The target is the C-terminal domain-containing CdiA tRNA nuclease protein from Uliginosibacterium sp.

Target sequence: MYDIKTVKGKNGVYQNIRESLKKGQPDRFIIDGDYGGLTRELLDSEIARLERNGRSPTEIIAILGDGSIIYWP

Starting antibody Fv, numbered sequentially along each chain: VH: EVQLVESGGGLVQPGGSLRLSCAASGFTLSSYYMHWVRQAPGKGLEWVAYIAEGGSYTDYADSVKGRFTISADTSKNTAYLQMNSLRAEDTAVYYCSREGDDYDLGTAFAYWGQGTLVTVSS VL: DIQMTQSPSSLSASVGDRVTITCRASQAINDELAWYQQKPGKAPKLLIYAADNLQSGVPSRFSGSGSGTDFTLTISSLQPEDFATYYCQSNSESWTFGQGTKVEIK

Backbone model:
Amino acid sequence: MYDIKTVKGKNGVYQNIRESLKKGQPDRFIIDGDYGGLTRELLDSEIARLERNGRSPTEIIAILGDGSIIYWP
Amino acid sequence: EVQLVESGGGLVQPGGSLRLSCAASGFTLSSYYMHWVRQAPGKGLEWVAYIAEGGSYTDYADSVKGRFTISADTSKNTAYLQMNSLRAEDTAVYYCSREGDDYDLGTAFAYWGQGTLVTVSS
Amino acid sequence: DIQMTQSPSSLSASVGDRVTITCRASQAINDELAWYQQKPGKAPKLLIYAADNLQSGVPSRFSGSGSGTDFTLTISSLQPEDFATYYCQSNSESWTFGQGTKVEIK
Repeated sequence: MYDIKTVKGKNGVYQNIRESLKKGQPDRFIIDGDYGGLTRELLDSEIARLERNGRSPTEIIAILGDGSIIYWP
Repeated sequence: EVQLVESGGGLVQPGGSLRLSCAASGFTLSSYYMHWVRQAPGKGLEWVAYIAEGGSYTDYADSVKGRFTISADTSKNTAYLQMNSLRAEDTAVYYCSREGDDYDLGTAFAYWGQGTLVTVSS
Repeated sequence: DIQMTQSPSSLSASVGDRVTITCRASQAINDELAWYQQKPGKAPKLLIYAADNLQSGVPSRFSGSGSGTDFTLTISSLQPEDFATYYCQSNSESWTFGQGTKVEIK
């Protein structure tokens, strides 16, 4: 079961995933970062932040601003 | 006790450069997101920049991107804001701040330094 | 970026008054809203995080409410030390502050 999040801005990935995990919603995510111009560097930083806070998701499928698709882990 | 002390503010001419320091004590600086926030005289607060844990990522407000660089030195437990190509509108008190410890705090700024004044004037 | 609009920009009140300050976000930000107090010549101080959670050491007369786009800071009985400027801040997508609300002695 995937929760689908459209993200933008500097902390959109972290805050959207935090919000869903806080509510006990699905822990697998499709992150649509195309419109917001999400970069690989920002995505990696935001995931690391989630991991360091002990609230990491099980899976992320991210669409970056350049149209590429990242599968995490 | 968590403490943040800014320094390095002063008078500088337009086009000049200045480096601000944020000395941290009571915690390991590299384990937290650190932010710079500024406030022009008589005006509100404006977020400027952040550095992620371990220096893995940095980002900036559009108004300073390309001119300001945030960094940290873990051996000195200190964050820095290098300000280049300064303009009159950069005149402000500059605060460093740290996010809170608790995941539920989100990214609220729980700790602040006292601020250091930067005046950009001919 | 998200725009944060505070209302009112200033107000005059007496000790003991109930004070309400509002903050509106240009788009939904869930509970990702903080409130800060700032006295002249001092750094801001965090009062409320995640819209309605009281920061440690903050008096219980302060409370926050709201979600989505409309948020409120309430001071149930204004004290002399509460005359200050108050800022809301979105923590969603970026760190955007409202313009501030100055609370003055009537």

Every structure and binding effect described here is computed rather than measured.

Round 1. How does binding shift, if at all, with light-chain W95H?

Result: It is predicted to shift sharply downward. Light-chain Trp95 rests against the target's Lys10 and Asn11, and with histidine no reliable complex emerges. The smaller ring probably cannot cover that patch.

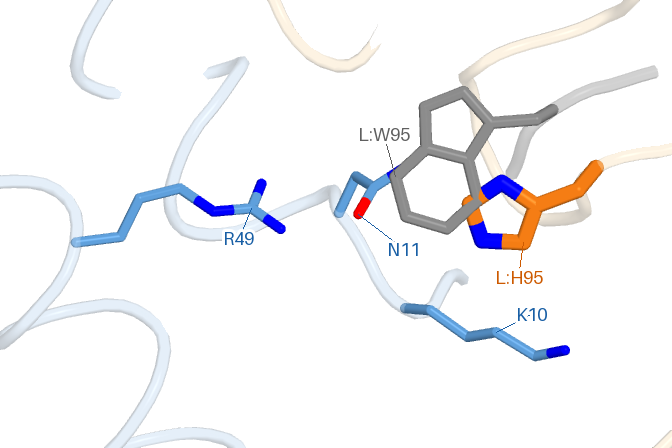
Light-chain W95H, with the old side chain gray, the new one orange, and target Lys10, Asn11 and Arg49 blue. Only one of the repeated predictions is pictured each time, with dashes for its possible hydrogen bonds; the text follows the consensus of the predictions, so the two can differ.

Round 2. After heavy-chain E53R and Y57N, how well does the antibody bind?

Result: Much less well, by prediction, with no dependable placement. Heavy-chain Glu53 pairs with target Arg52, while heavy-chain Tyr57 covers target Glu41, Leu42 and Ser45. Charge repulsion, lost packing or both could be responsible.

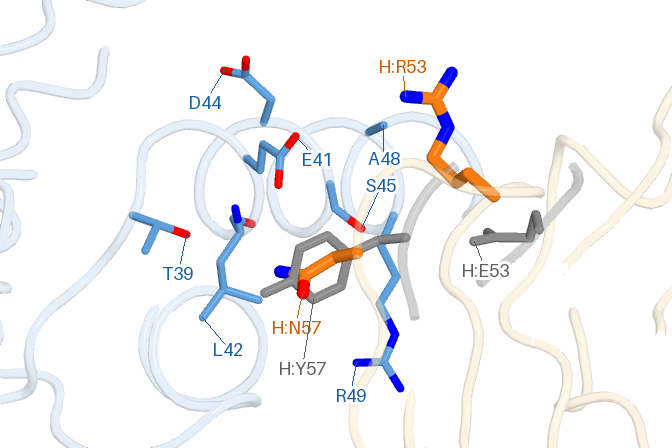
Heavy-chain E53R and Y57N with target Glu41, Leu42 and Ser45.

Round 3. What is the effect of heavy-chain Y33F and Y57F on binding?

Result: Negative in the prediction, and the binding position becomes uncertain. Both rings lose their hydroxyls. The hydrogen bond from heavy-chain Tyr33 to target Ser45 may matter, but neither replacement is tested alone.

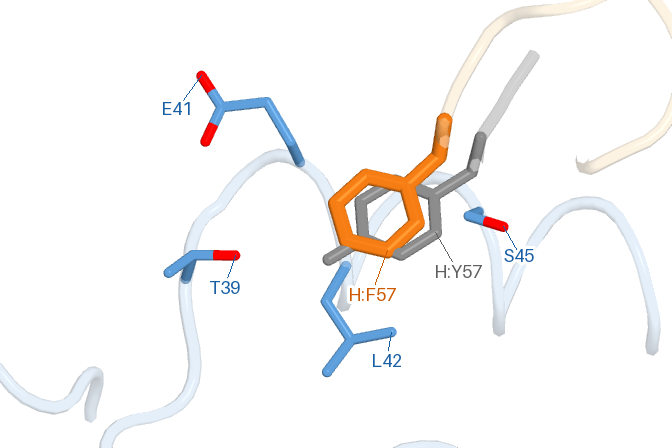
Heavy-chain Y57F with target Glu41, Leu42 and Ser45.

Round 4. Say we introduce heavy-chain Y33N and S56P. Gain, loss or no real change?

Result: A predicted loss, without a trustworthy structure. Asparagine lacks the ring that lay against target Arg49. Heavy-chain Ser56 only grazes target Ser45, but proline could distort its loop.

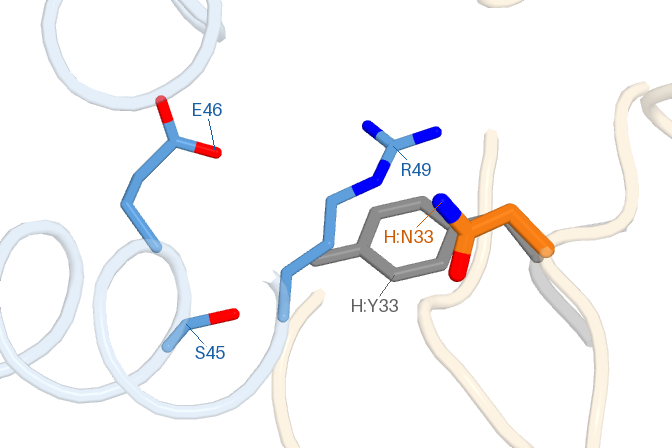
Heavy-chain Y33N laid onto the earlier pose, with target Ser45, Glu46 and Arg49.

Round 5. Is the variant with heavy-chain Y50Q and T107D expected to keep, gain or lose binding?

Result: It is expected to lose binding, and its placement is unresolved. Heavy-chain Tyr50 skims target Lys10 and Leu42, while heavy-chain Thr107 packs against target Tyr14 and hydrogen-bonds to Gln15. Removing the ring or burying a charge might be costly.

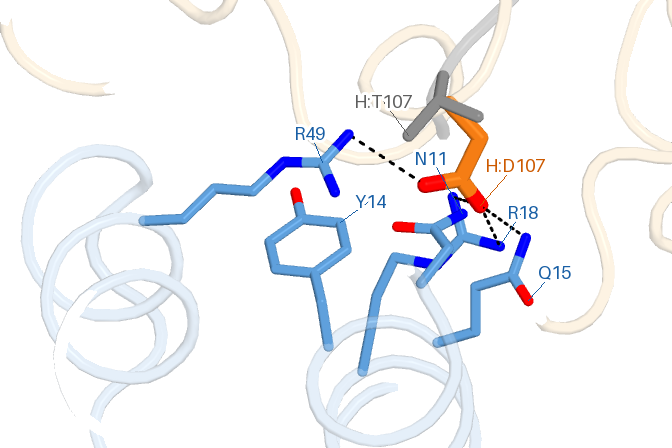
Heavy-chain T107D with target Asn11, Tyr14 and Gln15.

Round 6. How does binding shift, if at all, with light-chain S92R and E93D?

Result: Predicted binding shifts upward. Light-chain Ser92 hardly reaches target Asn11, whereas arginine hydrogen-bonds to target Asn16 and forms a salt bridge with Glu19. Light-chain Asp93 adds a salt bridge to target Lys8. Better charge matching plausibly helps, and both replacements are carried forward.

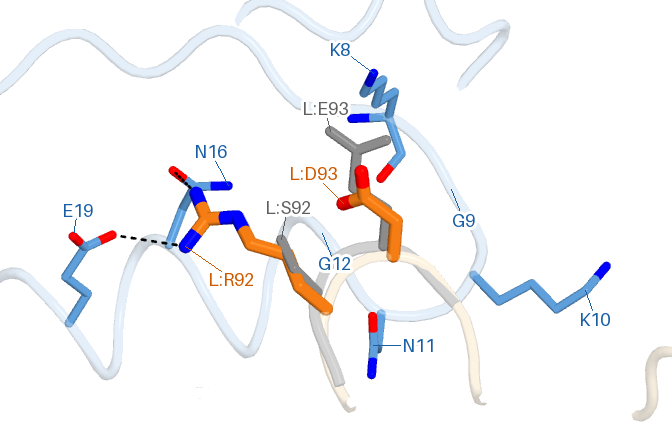
Light-chain S92R and E93D with target Lys8, Asn16 and Glu19.

Round 7. After heavy-chain Y33D, how well does the antibody bind?

Result: Less well than the best design so far, as modelled. Aspartate forms a salt bridge with target Arg49 but gives up tyrosine's packing there and its hydrogen bond to target Ser45. A charge pair apparently cannot replace that combination.

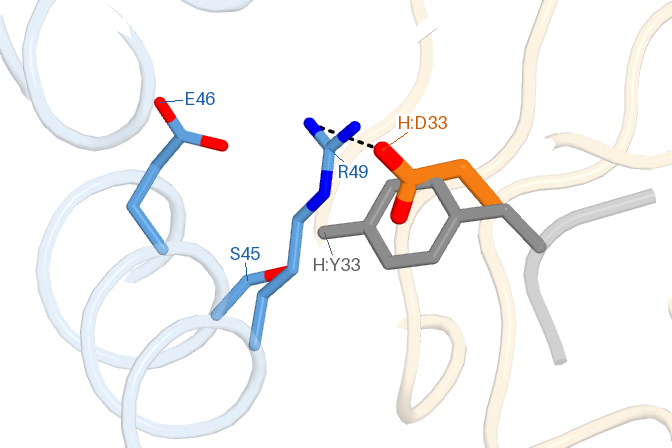
Heavy-chain Y33D with target Ser45, Glu46 and Arg49.

Round 8. What is the effect of heavy-chain L105K on binding?

Result: The computed effect is negative. Leucine only brushes target Arg18, and lysine makes no lasting contact, so the contacts leave this unexplained.

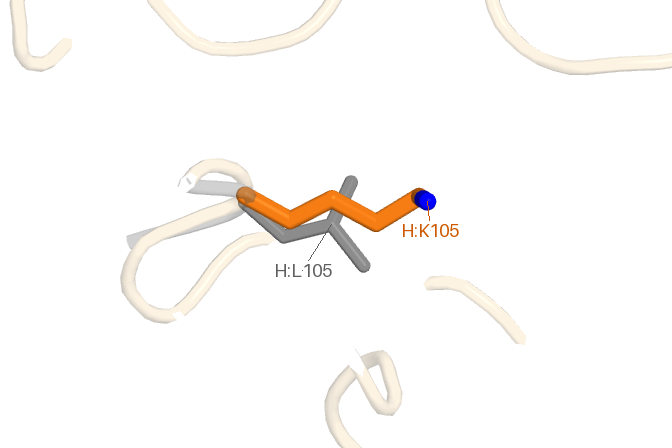
Heavy-chain L105K, with no target residue close enough to draw.

Round 9. Say we introduce heavy-chain Y33W and light-chain R92S. Gain, loss or no real change?

Result: A modelled loss. Tryptophan spreads over target Ser45, Glu46 and Arg49 without tyrosine's hydrogen bond. Serine surrenders arginine's links to target Asn16 and Glu19. Either could outweigh the bonds gained elsewhere.

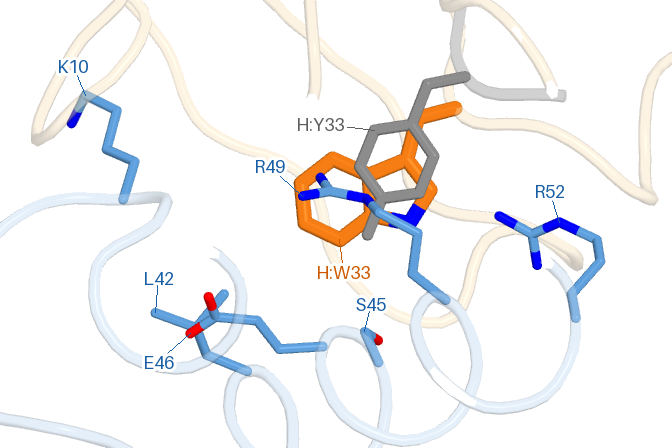
Heavy-chain Y33W with target Ser45, Glu46 and Arg49.

Round 10. Is the variant with light-chain N30Y and D31R expected to keep, gain or lose binding?

Result: It is expected to lose heavily. Light-chain Asn30 had hydrogen-bonded to target Glu19, and light-chain Asp31 had paired with target Arg18 and Lys22. The antibody now sits differently, with both new residues near target Asn53, perhaps because arginine repels the original basic patch.

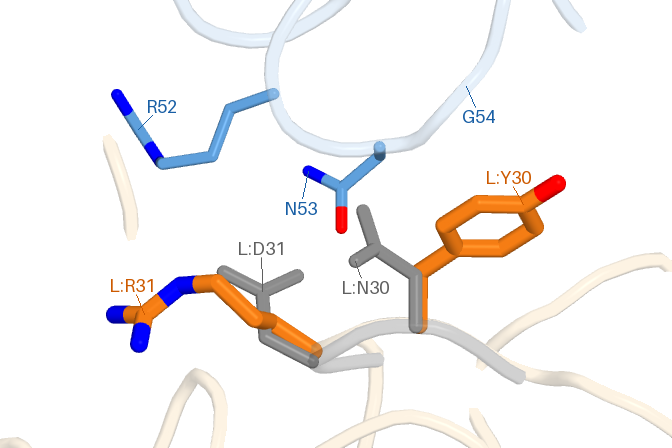
Light-chain N30Y and D31R with target Arg52, Asn53 and Gly54, the old binder laid onto the new pose.

Round 11. How does binding shift, if at all, with heavy-chain A108V?

Result: It is predicted to shift strongly upward. Neither side chain steadily touches the target, but heavy-chain Ser31 and Tyr32 gain hydrogen bonds to target Arg52 while some other contacts disappear. Valine may act indirectly, adjusting how the loops sit. It is carried forward.

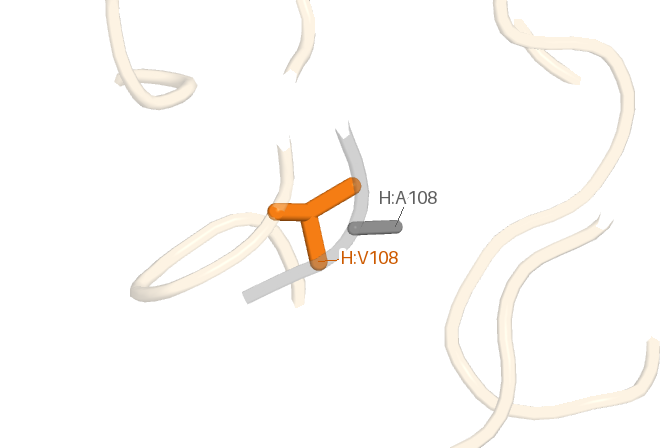
Heavy-chain A108V, with no target residue close enough to draw.

Round 12. After heavy-chain D59N and Y103K, how well does the antibody bind?

Result: Far less well, by prediction. Asparagine loses the salt bridge to target Lys10. Lysine retains contact with target Arg55 but drops tyrosine's hold on target Tyr14, Arg18 and Leu21. Both losses may contribute.

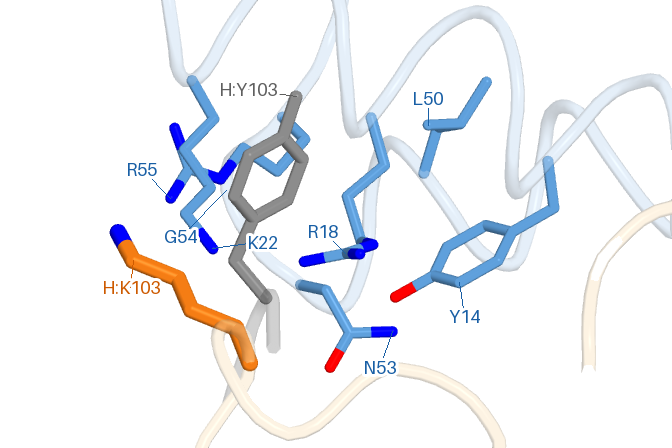
Heavy-chain Y103K with target Tyr14, Arg18 and Arg55.

Round 13. What is the effect of heavy-chain Y32F on binding?

Result: Roughly neutral, as computed. The ring still lies against target Arg52, suggesting that the lost hydrogen bond to it adds little. Tyrosine stays.

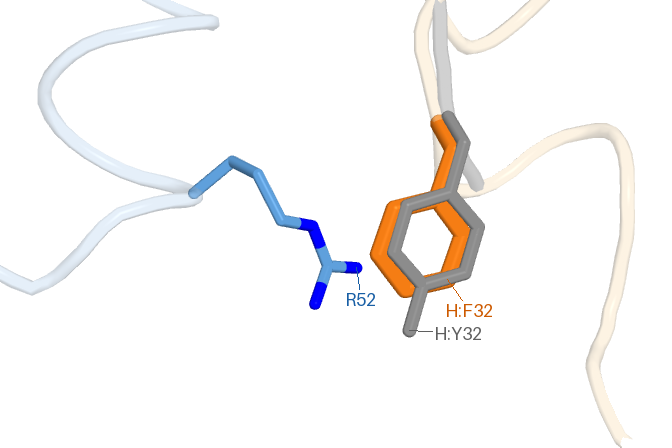
Heavy-chain Y32F with target Arg52.

Round 14. Say we introduce light-chain D93E. Gain, loss or no real change?

Result: No real change is predicted. The salt bridge to target Lys8 goes, while packing there and backbone bonds to target Lys10 and Asn11 persist. This hints that light-chain Arg92 mattered more in round 6. Aspartate stays.

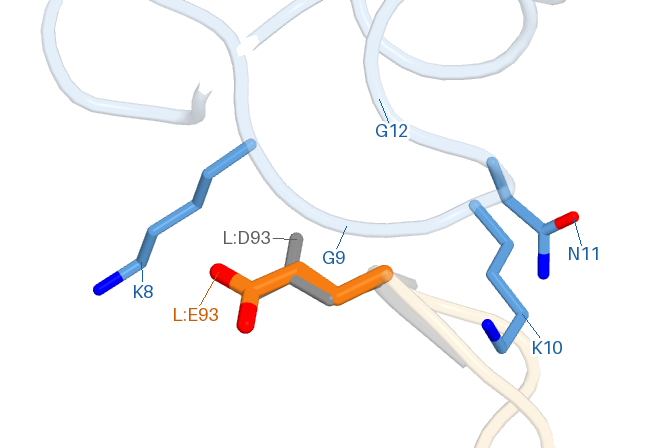
Light-chain D93E with target Lys8, Lys10 and Asn11.

Round 15. Is the variant with light-chain E32D and S94N expected to keep, gain or lose binding?

Result: It is expected to gain. The shorter acid still touches target Gln15, escapes the like charge of Glu19 and pairs with Arg18. Asparagine hydrogen-bonds to the backbone of target Lys10, which serine scarcely reached. Either may help, and both are carried forward.

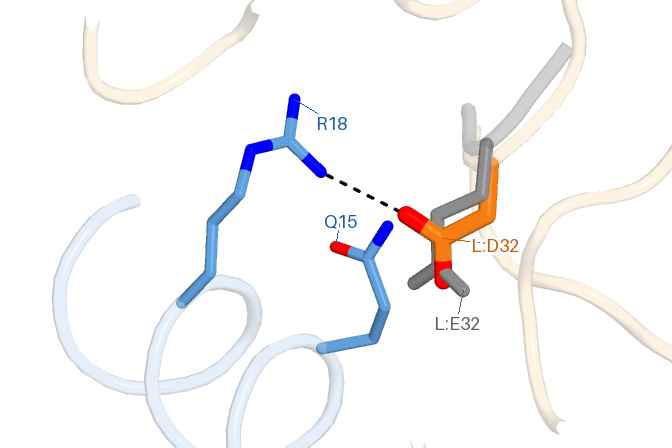
Light-chain E32D with target Gln15 and Arg18.

Round 16. How does binding shift, if at all, with heavy-chain D104E and light-chain D31W?

Result: Modelled binding shifts downward. Both aspartates form salt bridges with target Arg18 and Lys22. Glutamate preserves these, whereas tryptophan trades them for packing against target Lys23. That trade is a plausible cause, though not isolated.

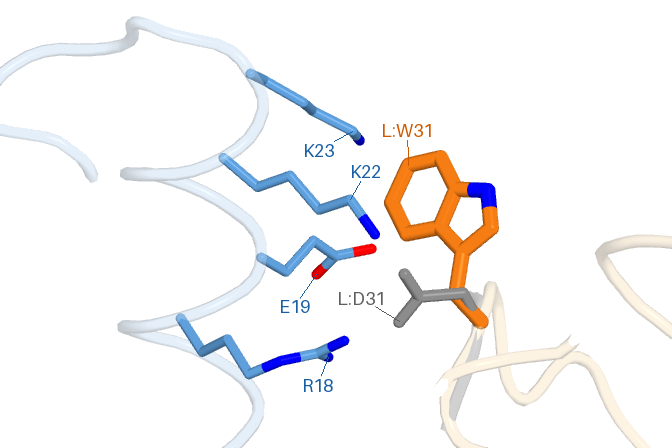
Light-chain D31W with target Arg18, Lys22 and Lys23.

Round 17. After light-chain N91D, how well does the antibody bind?

Result: Much less well, as computed. Like asparagine, aspartate hydrogen-bonds to target Asn11 and Gln15, although the latter bond no longer uses its backbone. Heavy-chain Tyr33 and Tyr103 lose hydrogen bonds, so the added charge may unsettle the wider interface.

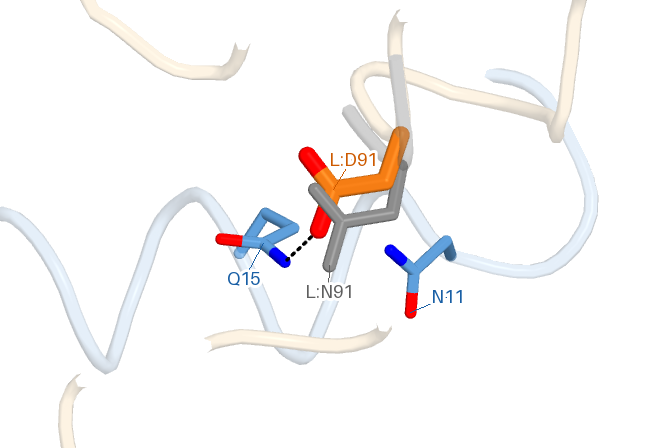
Light-chain N91D with target Asn11 and Gln15.

Round 18. What is the effect of light-chain N30K and W95E on binding?

Result: Strongly negative in the prediction. Lysine loses asparagine's contact with target Glu19, and glutamate loses tryptophan's packing against target Lys10 and Asn11. The antibody shifts, and heavy-chain Tyr33 loses its grip. This echoes round 1, though either replacement could contribute.

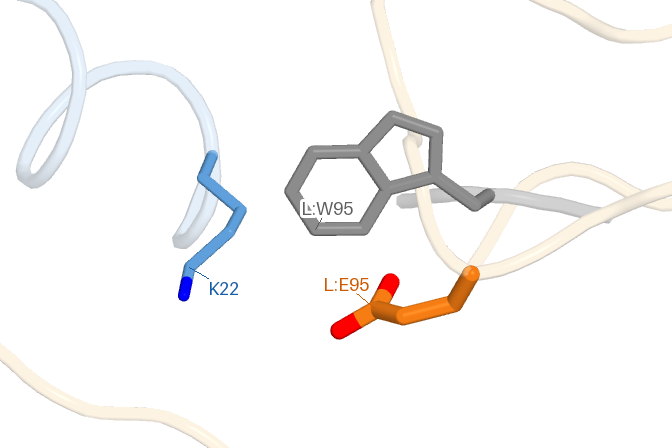
Light-chain W95E with target Lys22, the old binder laid onto the new pose.

The best design overall comes from round 15. It combines heavy-chain A108V with light-chain E32D, S92R, E93D and S94N, and is predicted to bind far better than the start, through a confidently modelled interface.

Final sequence: VH: EVQLVESGGGLVQPGGSLRLSCAASGFTLSSYYMHWVRQAPGKGLEWVAYIAEGGSYTDYADSVKGRFTISADTSKNTAYLQMNSLRAEDTAVYYCSREGDDYDLGTVFAYWGQGTLVTVSS VL: DIQMTQSPSSLSASVGDRVTITCRASQAINDDLAWYQQKPGKAPKLLIYAADNLQSGVPSRFSGSGSGTDFTLTISSLQPEDFATYYCQSNRDNWTFGQGTKVEIK

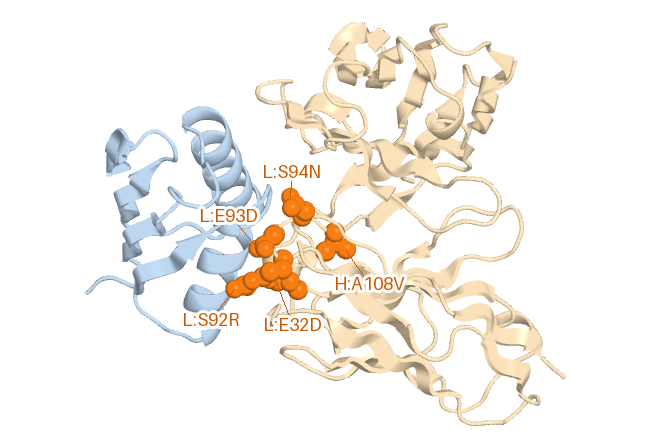
The final complex, with the target pale blue, the binder pale orange and side chains that differ from the start as orange spheres.

Against this target, the predictions favor aromatic anchors: light-chain Trp95 on target Lys10 and Asn11, and heavy-chain Tyr33 packing against target Arg49 while hydrogen-bonding to Ser45. Heavy-chain Tyr57 and Tyr103 also look worth keeping, though they were changed only alongside other residues.

They also favor locally matched charges, mostly on evidence from paired replacements. Light-chain Asp31 and Asp32 and heavy-chain Asp104 meet the target's Arg18 and Lys22 patch, heavy-chain Glu53 and Asp59 meet target Arg52 and Lys10 respectively, and light-chain Arg92 meets target Glu19. Neutral asparagines suit light-chain positions 91 and 94, and valine suits heavy-chain position 108 despite lacking direct contact. Light-chain position 93 accepts either acid, and heavy-chain position 32 accepts tyrosine or phenylalanine.

The predictions argue against shrinking the aromatic anchors, removing the acids that face the basic patch, or adding an acid at light-chain position 91 or a lysine at heavy-chain position 105.